Mutations in a nanobody designed against 3-methylmercaptopropionyl-CoA ligase

The starting design was a 113-residue nanobody, modelled with its three CDRs against a helix and a neighbouring strand of 3-methylmercaptopropionyl-CoA ligase from Alphaproteobacteria. The target sequence may represent a single domain of the enzyme.

Target: MSSIEIEETLYKNTKVLIAAVVARPDDKWGETPCAFIELKKDCKATEKEIIDFCKSHMANFKCPKKIIFQIIPKTSTGKIQKFQLREIVKEL

Starting design: QVQLVESGGGLVQPGRSLRLSCAASGYSISSHSMAWYRQAPGKQRELVASILSSGITNYADSVKGRFTISRDNGKNTVYLQMNSLKPEDTAVYYCNVIAHNYWGQGTQVTVSS

Here is the predicted structure of the unmutated complex.
Amino acid sequence: MSSIEIEETLYKNTKVLIAAVVARPDDKWGETPCAFIELKKDCKATEKEIIDFCKSHMANFKCPKKIIFQIIPKTSTGKIQKFQLREIVKEL
Amino acid sequence: QVQLVESGGGLVQPGRSLRLSCAASGYSISSHSMAWYRQAPGKQRELVASILSSGITNYADSVKGRFTISRDNGKNTVYLQMNSLKPEDTAVYYCNVIAHNYWGQGTQVTVSS
């Protein structure tokens, strides 16, 4: 799974402030991308809108199957704490 | 049916404290990450605090050192202790199950002289 390719695509969307992609276990595909998105101030987007945006920029099988909108946890130096996002994905 | 019911809001003077509660029913929160959000009139909803099922907490910079998120899994309840309240804390506060996007109806907090 190419989390970096998906993240780069998501950053092309002007509504996206921060994007982080982690793997979600999936019975059909083994694992699928789950994207966590923090939107820019005063922006709104739906899960469908974000997935459709990815589909217009990359092959469908590469696109995330799940979008979670929330503020993305970072260290005091600004580094994204993906381990927290992986904990949340297990709760799906 | 999942329900999240927030309580504990009210009108308080600056510098005072409130404790918000979020009682869950039809759903066990013990293995789920929870959050408090707030939304002031005319503004975007913003994250205030989160607590992961592992116990890890995260706070917005605007509330660090003043607010504390906690959970009581035995009571199926999440709390937000809000100390040293400021007028800019005025908002509707919402409880949220992060992974499943379940939301309560909110409780109003008004901080005013």

Numbering is sequential along each chain, without an antibody scheme. On the target helix, E91 formed hydrogen bonds with binder S33, S53 and H100, E87 with binder S54, and Q84 with binder N58. Binder L52, I56, I98 and A99 packed along this helix, while I98 also reached target Q70 and framework residue L47 rested on target I71. All structures and effects described here were computed, not measured experimentally.

Trial 1. The CDR3 mutation I98A made the modelled interaction much weaker. The isoleucine had bridged Q70 on the target strand and I88 on the helix, and without it the nanobody could not be placed reliably. Alanine was probably too short to fill the space between them.

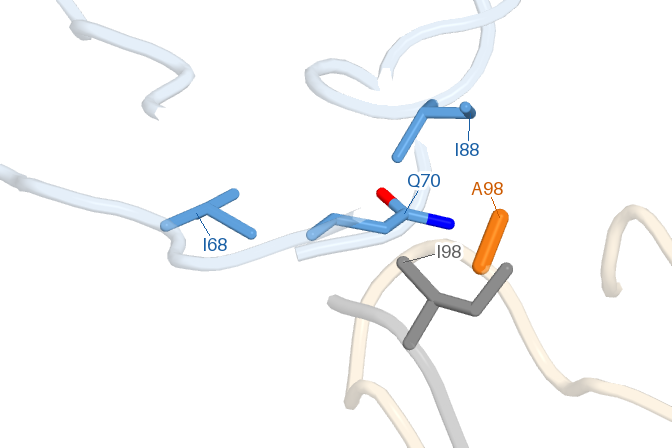
I98A is shown with target I68, Q70 and I88, with the old side chain gray, the new one orange and target residues blue. Dashes in these pictures mark polar contacts in a single prediction; a bond that most other predictions lack is treated as absent in the text.

Trial 2. Together, L52Q in CDR2 and A99R in CDR3 were expected to reduce affinity sharply. L52 had lain against target Q84 and E87, and A99 against E91 and L92. No dependable pose emerged. Added polarity at position 52, added bulk at 99, or both could have been responsible.

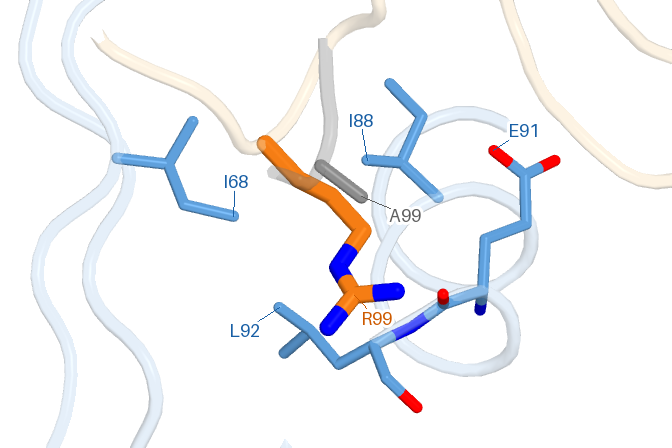
A99R is laid onto the earlier design's pose beside target I68, I88, E91 and L92.

Trial 3. L52I left predicted affinity essentially unchanged and was not kept. Isoleucine still touched target Q84 but exchanged E87 for I88, and binder Q44 gained a contact with target D42. A hydrophobic side chain of equal size apparently served as well despite its different branching.

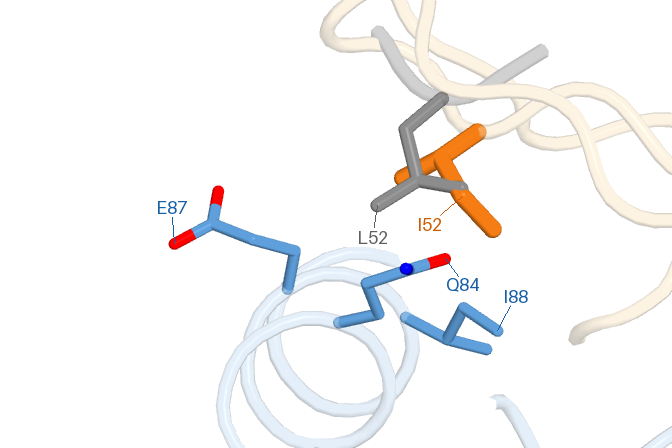
L52I is shown with target Q84, E87 and I88.

Trial 4. With the CDR2 mutations S54K and I56G, the modelled interaction became weaker. Lysine lay against target E87 without the hydrogen bond that serine had made, and glycine gave up the packing on target F83. Either loss could explain the result, which a positive charge beside the glutamate did not prevent.

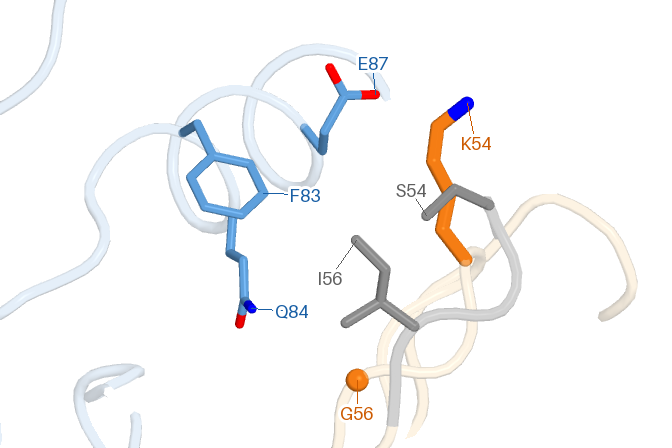
I56G and S54K are shown with target F83, Q84 and E87.

Trial 5. L52W greatly weakened the modelled interaction. Leucine had fitted against target Q84 and E87, whereas the tryptophan variant had no well-defined position on the target. The large, rigid indole ring probably could not be accommodated so close to the helix.

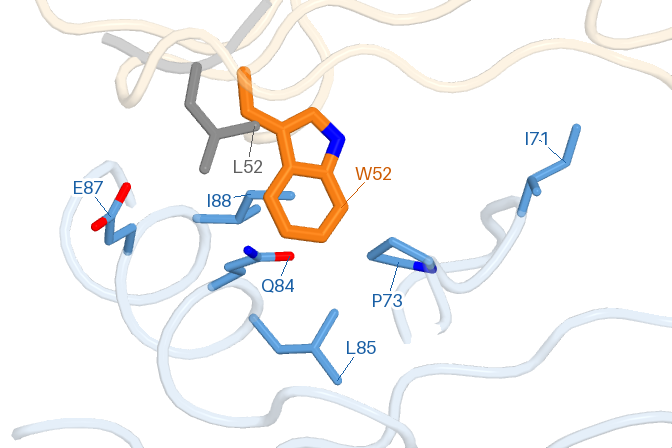
L52W is shown among target I71, P73, Q84, L85, E87 and I88.

Trial 6. Pairing I56L with I98V made no appreciable difference to predicted affinity, and neither was retained. L56 touched target Q84 as well as F83, while the shorter V98 kept I88 but lost Q70. Both positions seemed to accept similar aliphatic residues, although opposing effects may have cancelled.

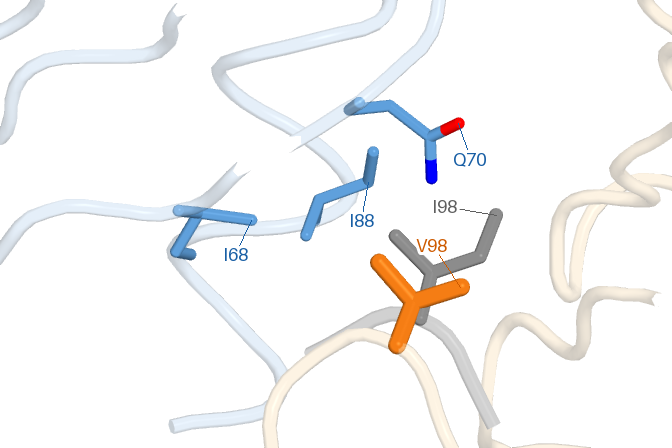
I98V is shown with target I68, Q70 and I88.

Trial 7. A large drop in affinity was predicted for L52D. The leucine's packing against target Q84 and E87 gave way to an uncertain pose. Aspartate offers little nonpolar surface, and its negative charge would probably be unfavourable next to E87.

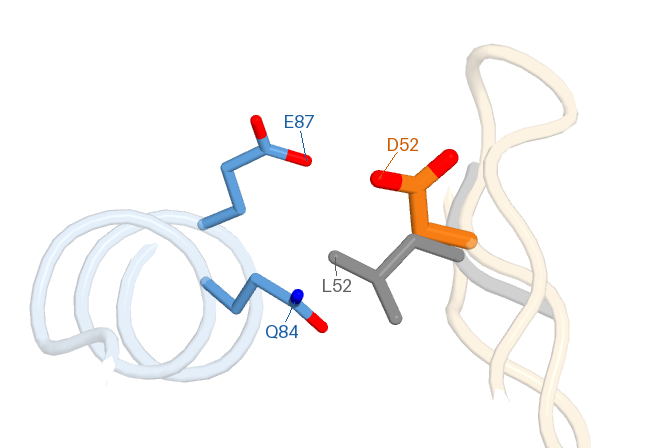
L52D is laid onto the earlier design's pose beside target Q84 and E87.

Trial 8. After I98L, the modelled interaction was about as strong as before, so the starting design remained the best design so far. Leucine preserved the packing on target I88 and met Q70 through a backbone hydrogen bond instead of packing. Compared with alanine, it suggested that sufficient aliphatic bulk mattered more here than exact shape.

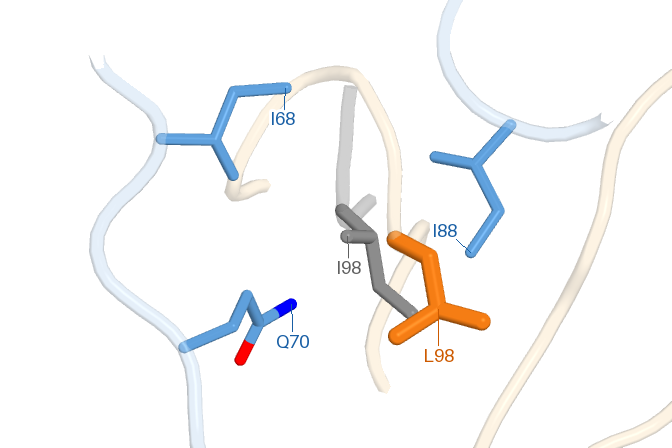
I98L is shown with target I68, Q70 and I88.

Trial 9. A99G in CDR3 strengthened the modelled interaction and was carried forward. Alanine had rested on target E91 and L92, whereas glycine formed a backbone hydrogen bond to target K66. Binder H100 lost its hydrogen bond to the E91 backbone. Glycine allows backbone angles that other residues disfavour, which may have let the loop settle toward the strand.

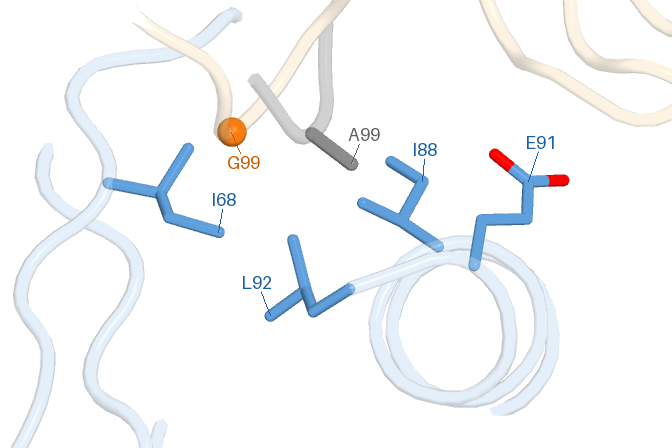
A99G is shown with target I68, I88, E91 and L92.

Trial 10. L52A, made in the design carrying G99, was expected to reduce affinity severely. In that design L52 contacted target Q84, E87 and I88, but the alanine variant could not be positioned with confidence. A lone methyl group presumably left too much of this helix face uncovered.

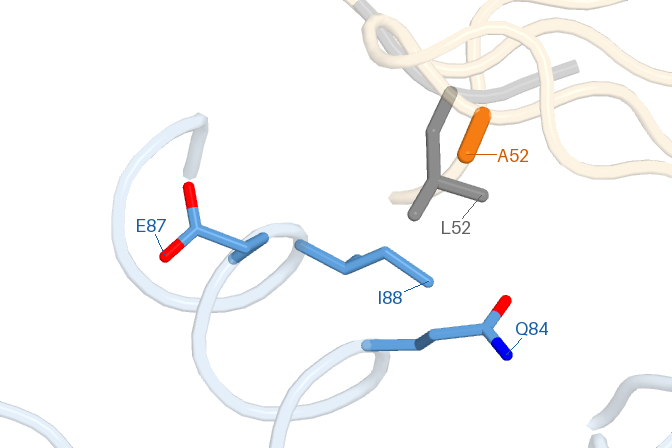
L52A is shown with target Q84, E87 and I88.

Trial 11. With S33R in CDR1, the modelled interaction became far weaker. Serine had held target E91 through both backbone and side-chain hydrogen bonds, and no reliable arrangement was found with arginine. Although arginine can pair with glutamate, it was probably too long for such a close approach.

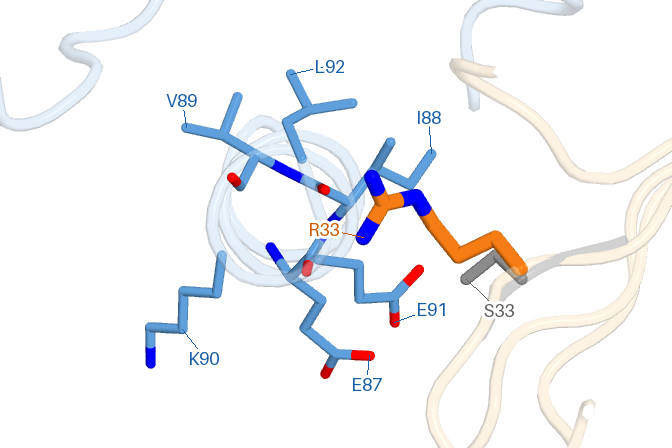
S33R is laid onto the earlier design's pose beside target residues E87 through L92.

Trial 12. The combination of S54P and G99E lowered predicted affinity substantially. S54 had been hydrogen-bonded to target E87 and G99 to target K66, but the variant's pose was unresolved. Proline lacks serine's hydroxyl, and glutamate lacks glycine's flexibility, so either mutation could have done the damage.

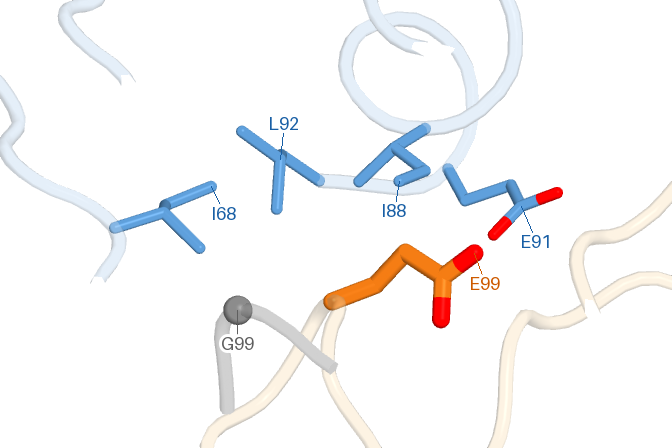
G99E is laid onto the earlier design's pose beside target I68, I88, E91 and L92.

Trial 13. S31H in CDR1 was neutral for predicted affinity and was not adopted. Serine and histidine each only grazed target E91, consistent with a position at the rim of the interface that had room for a larger residue.

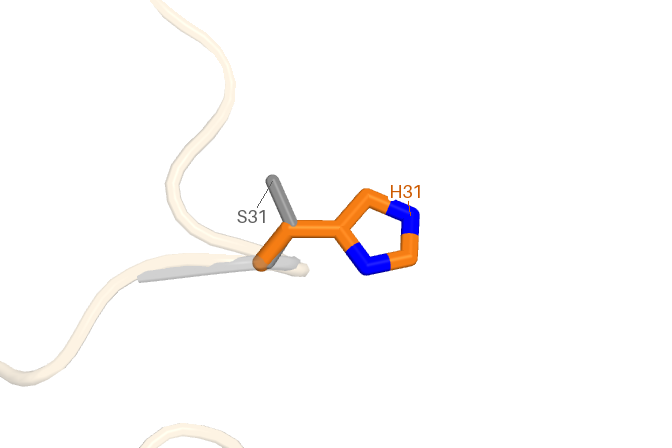
S31H is shown with no target residue near enough to be drawn.

Trial 14. Introducing S31D in CDR1 with S50L in CDR2 left the modelled interaction much weaker. S31 had only marginal contact with target E91, as did S50 with Q70 and I71, and the variant gave no trustworthy pose. These slight contacts did not explain the result, though repulsion from E91 or crowding by leucine was possible.

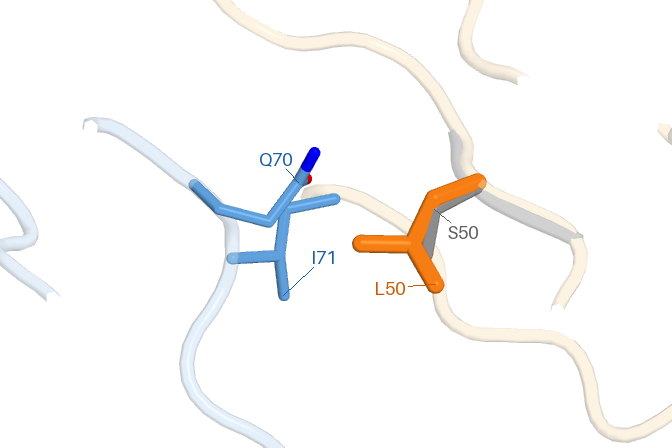
S50L is laid onto the earlier design's pose beside target Q70 and I71.

Trial 15. H32I in CDR1 and S50N in CDR2 were together expected to enhance affinity, and both joined A99G in the best design so far. Position 32 stayed at the fringe of target E91, while N50 gained a hydrogen bond to target Q70. Binder Y37 lost its bond to the backbone of target F69. The longer reach of the asparagine amide was a plausible cause of the gain, but neither mutation was tested alone.

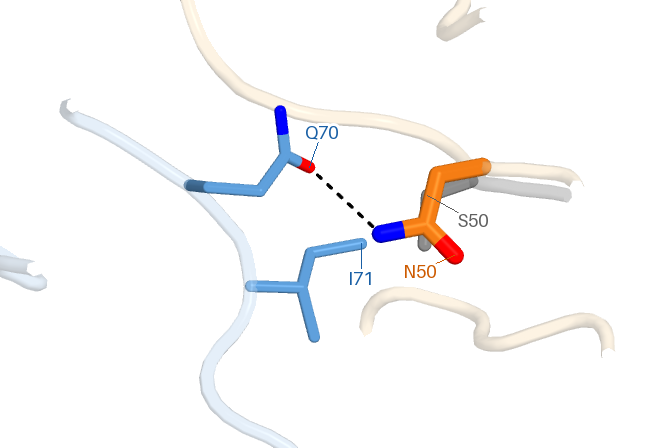
S50N is shown with target Q70 and I71.

Trial 16. For S33N in CDR1 with N58V in CDR2, predicted affinity fell steeply. The original residues had formed hydrogen bonds to target E91 and Q84, respectively, and the variant lacked a convincing pose. Valine's side chain cannot form such bonds, and asparagine may not have fitted where serine did, but their effects were not separated.

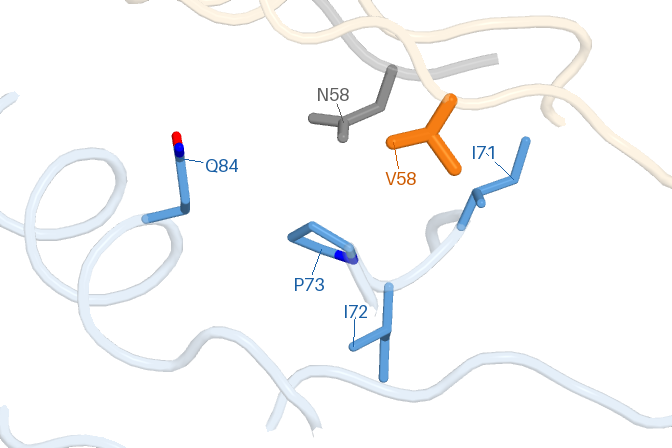
N58V is shown with target I71, I72, P73 and Q84.

Trial 17. Y59F in CDR2 produced a stronger modelled interaction and was added to the best design so far. The mutation removed only the ring hydroxyl, and both residues merely brushed target I71. The contacts offered no explanation for the improvement.

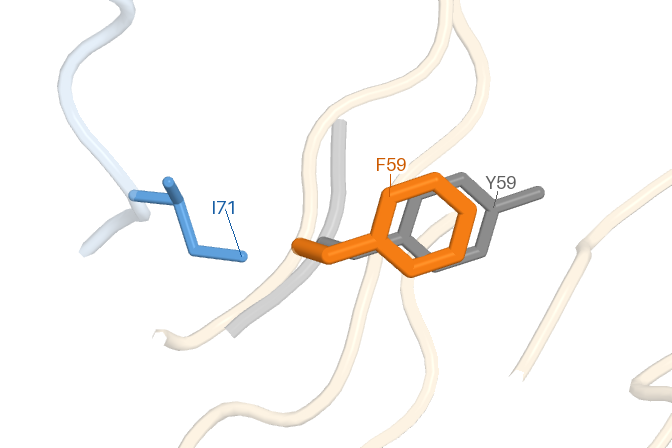
Y59F is shown with target I71.

Trial 18. S54K combined with I98P was expected to reduce affinity greatly. S54 had supplied a hydrogen bond to target E87, and I98 had packed between Q70 and I88. The variant's placement was too uncertain to assign contacts. Proline may have distorted CDR3, and loss of the serine hydroxyl may also have contributed.

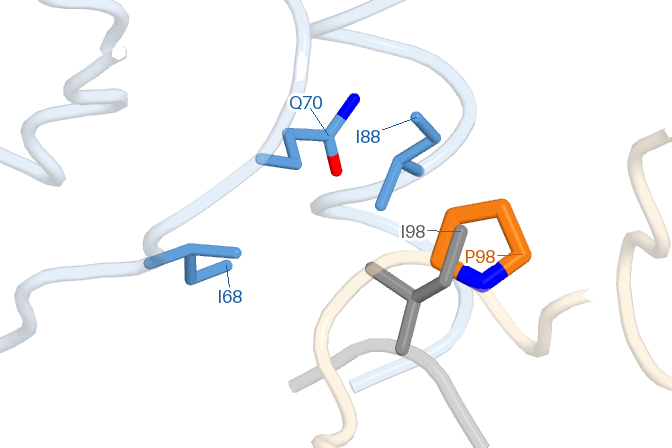
I98P is shown with target I68, Q70 and I88.

Trial 19. The adjacent CDR3 mutations I98G and G99P made the modelled interaction far weaker, and no reliable pose was obtained. Glycine removed the side chain that had touched target Q70 and I88, while proline constrained the backbone that had bonded to K66. Either change could have dislodged the loop.

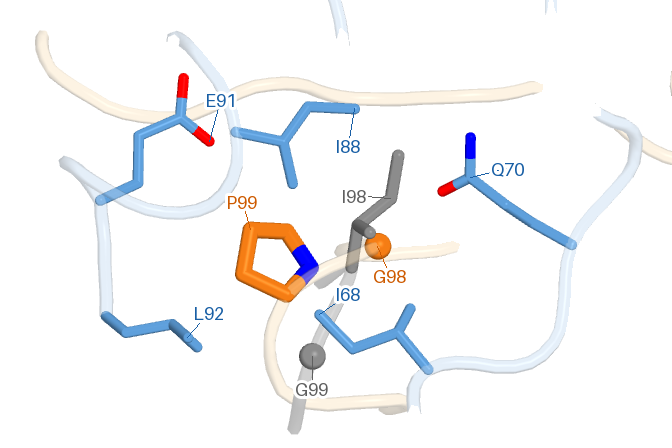
G99P and I98G are shown with target I68, Q70, I88, E91 and L92.

The best design overall came from trial 17 and carried H32I, S50N, Y59F and A99G. Its interface was predicted with confidence, and its modelled interaction was much stronger than that of the starting design.

Final design: QVQLVESGGGLVQPGRSLRLSCAASGYSISSISMAWYRQAPGKQRELVANILSSGITNFADSVKGRFTISRDNGKNTVYLQMNSLKPEDTAVYYCNVIGHNYWGQGTQVTVSS

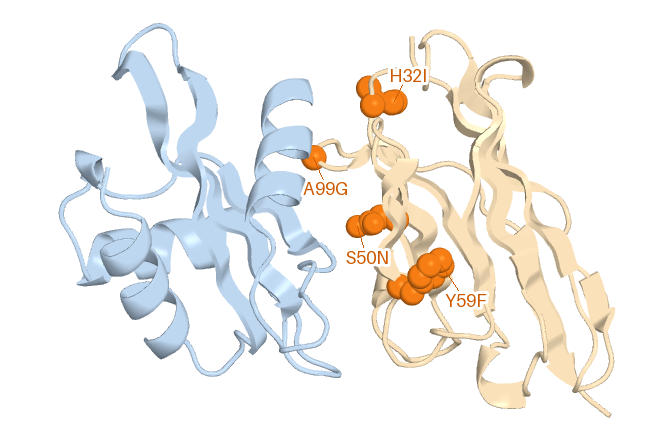
The final complex is shown with the target pale blue, the binder pale orange and the side chains that differ from the start as orange spheres.

Against this target, the predictions favoured medium-sized aliphatic residues along the helix: binder L52 on target Q84, E87 and I88, binder I98 on Q70 and I88, and binder I56 on F83 and Q84. Leucine and isoleucine were interchangeable at 52 and 98. Around this core, the favoured design used short polar side chains for hydrogen bonds, from binder S33 and S53 to target E91, S54 to E87, N58 to Q84, and N50 to Q70. Glycine was preferred at binder position 99, where the backbone bonded to target K66, and phenylalanine at 59 for reasons that remained unclear. In the framework, Y37 bonded to target Q70, L47 packed against Q70 and I71, and Q44 touched target K44.

The predictions argued most clearly against alanine at binder position 52 or 98, tryptophan or aspartate at 52, and arginine at 33. Proline at 54, 98 or 99, glycine at 56 or 98, and valine at 58 also looked unfavourable, although each was tried only as part of a pair. No variant that placed a long, positively charged residue near the target's glutamates improved predicted affinity, which suggested that close fit and preserved hydrogen bonds mattered more here than opposite charge.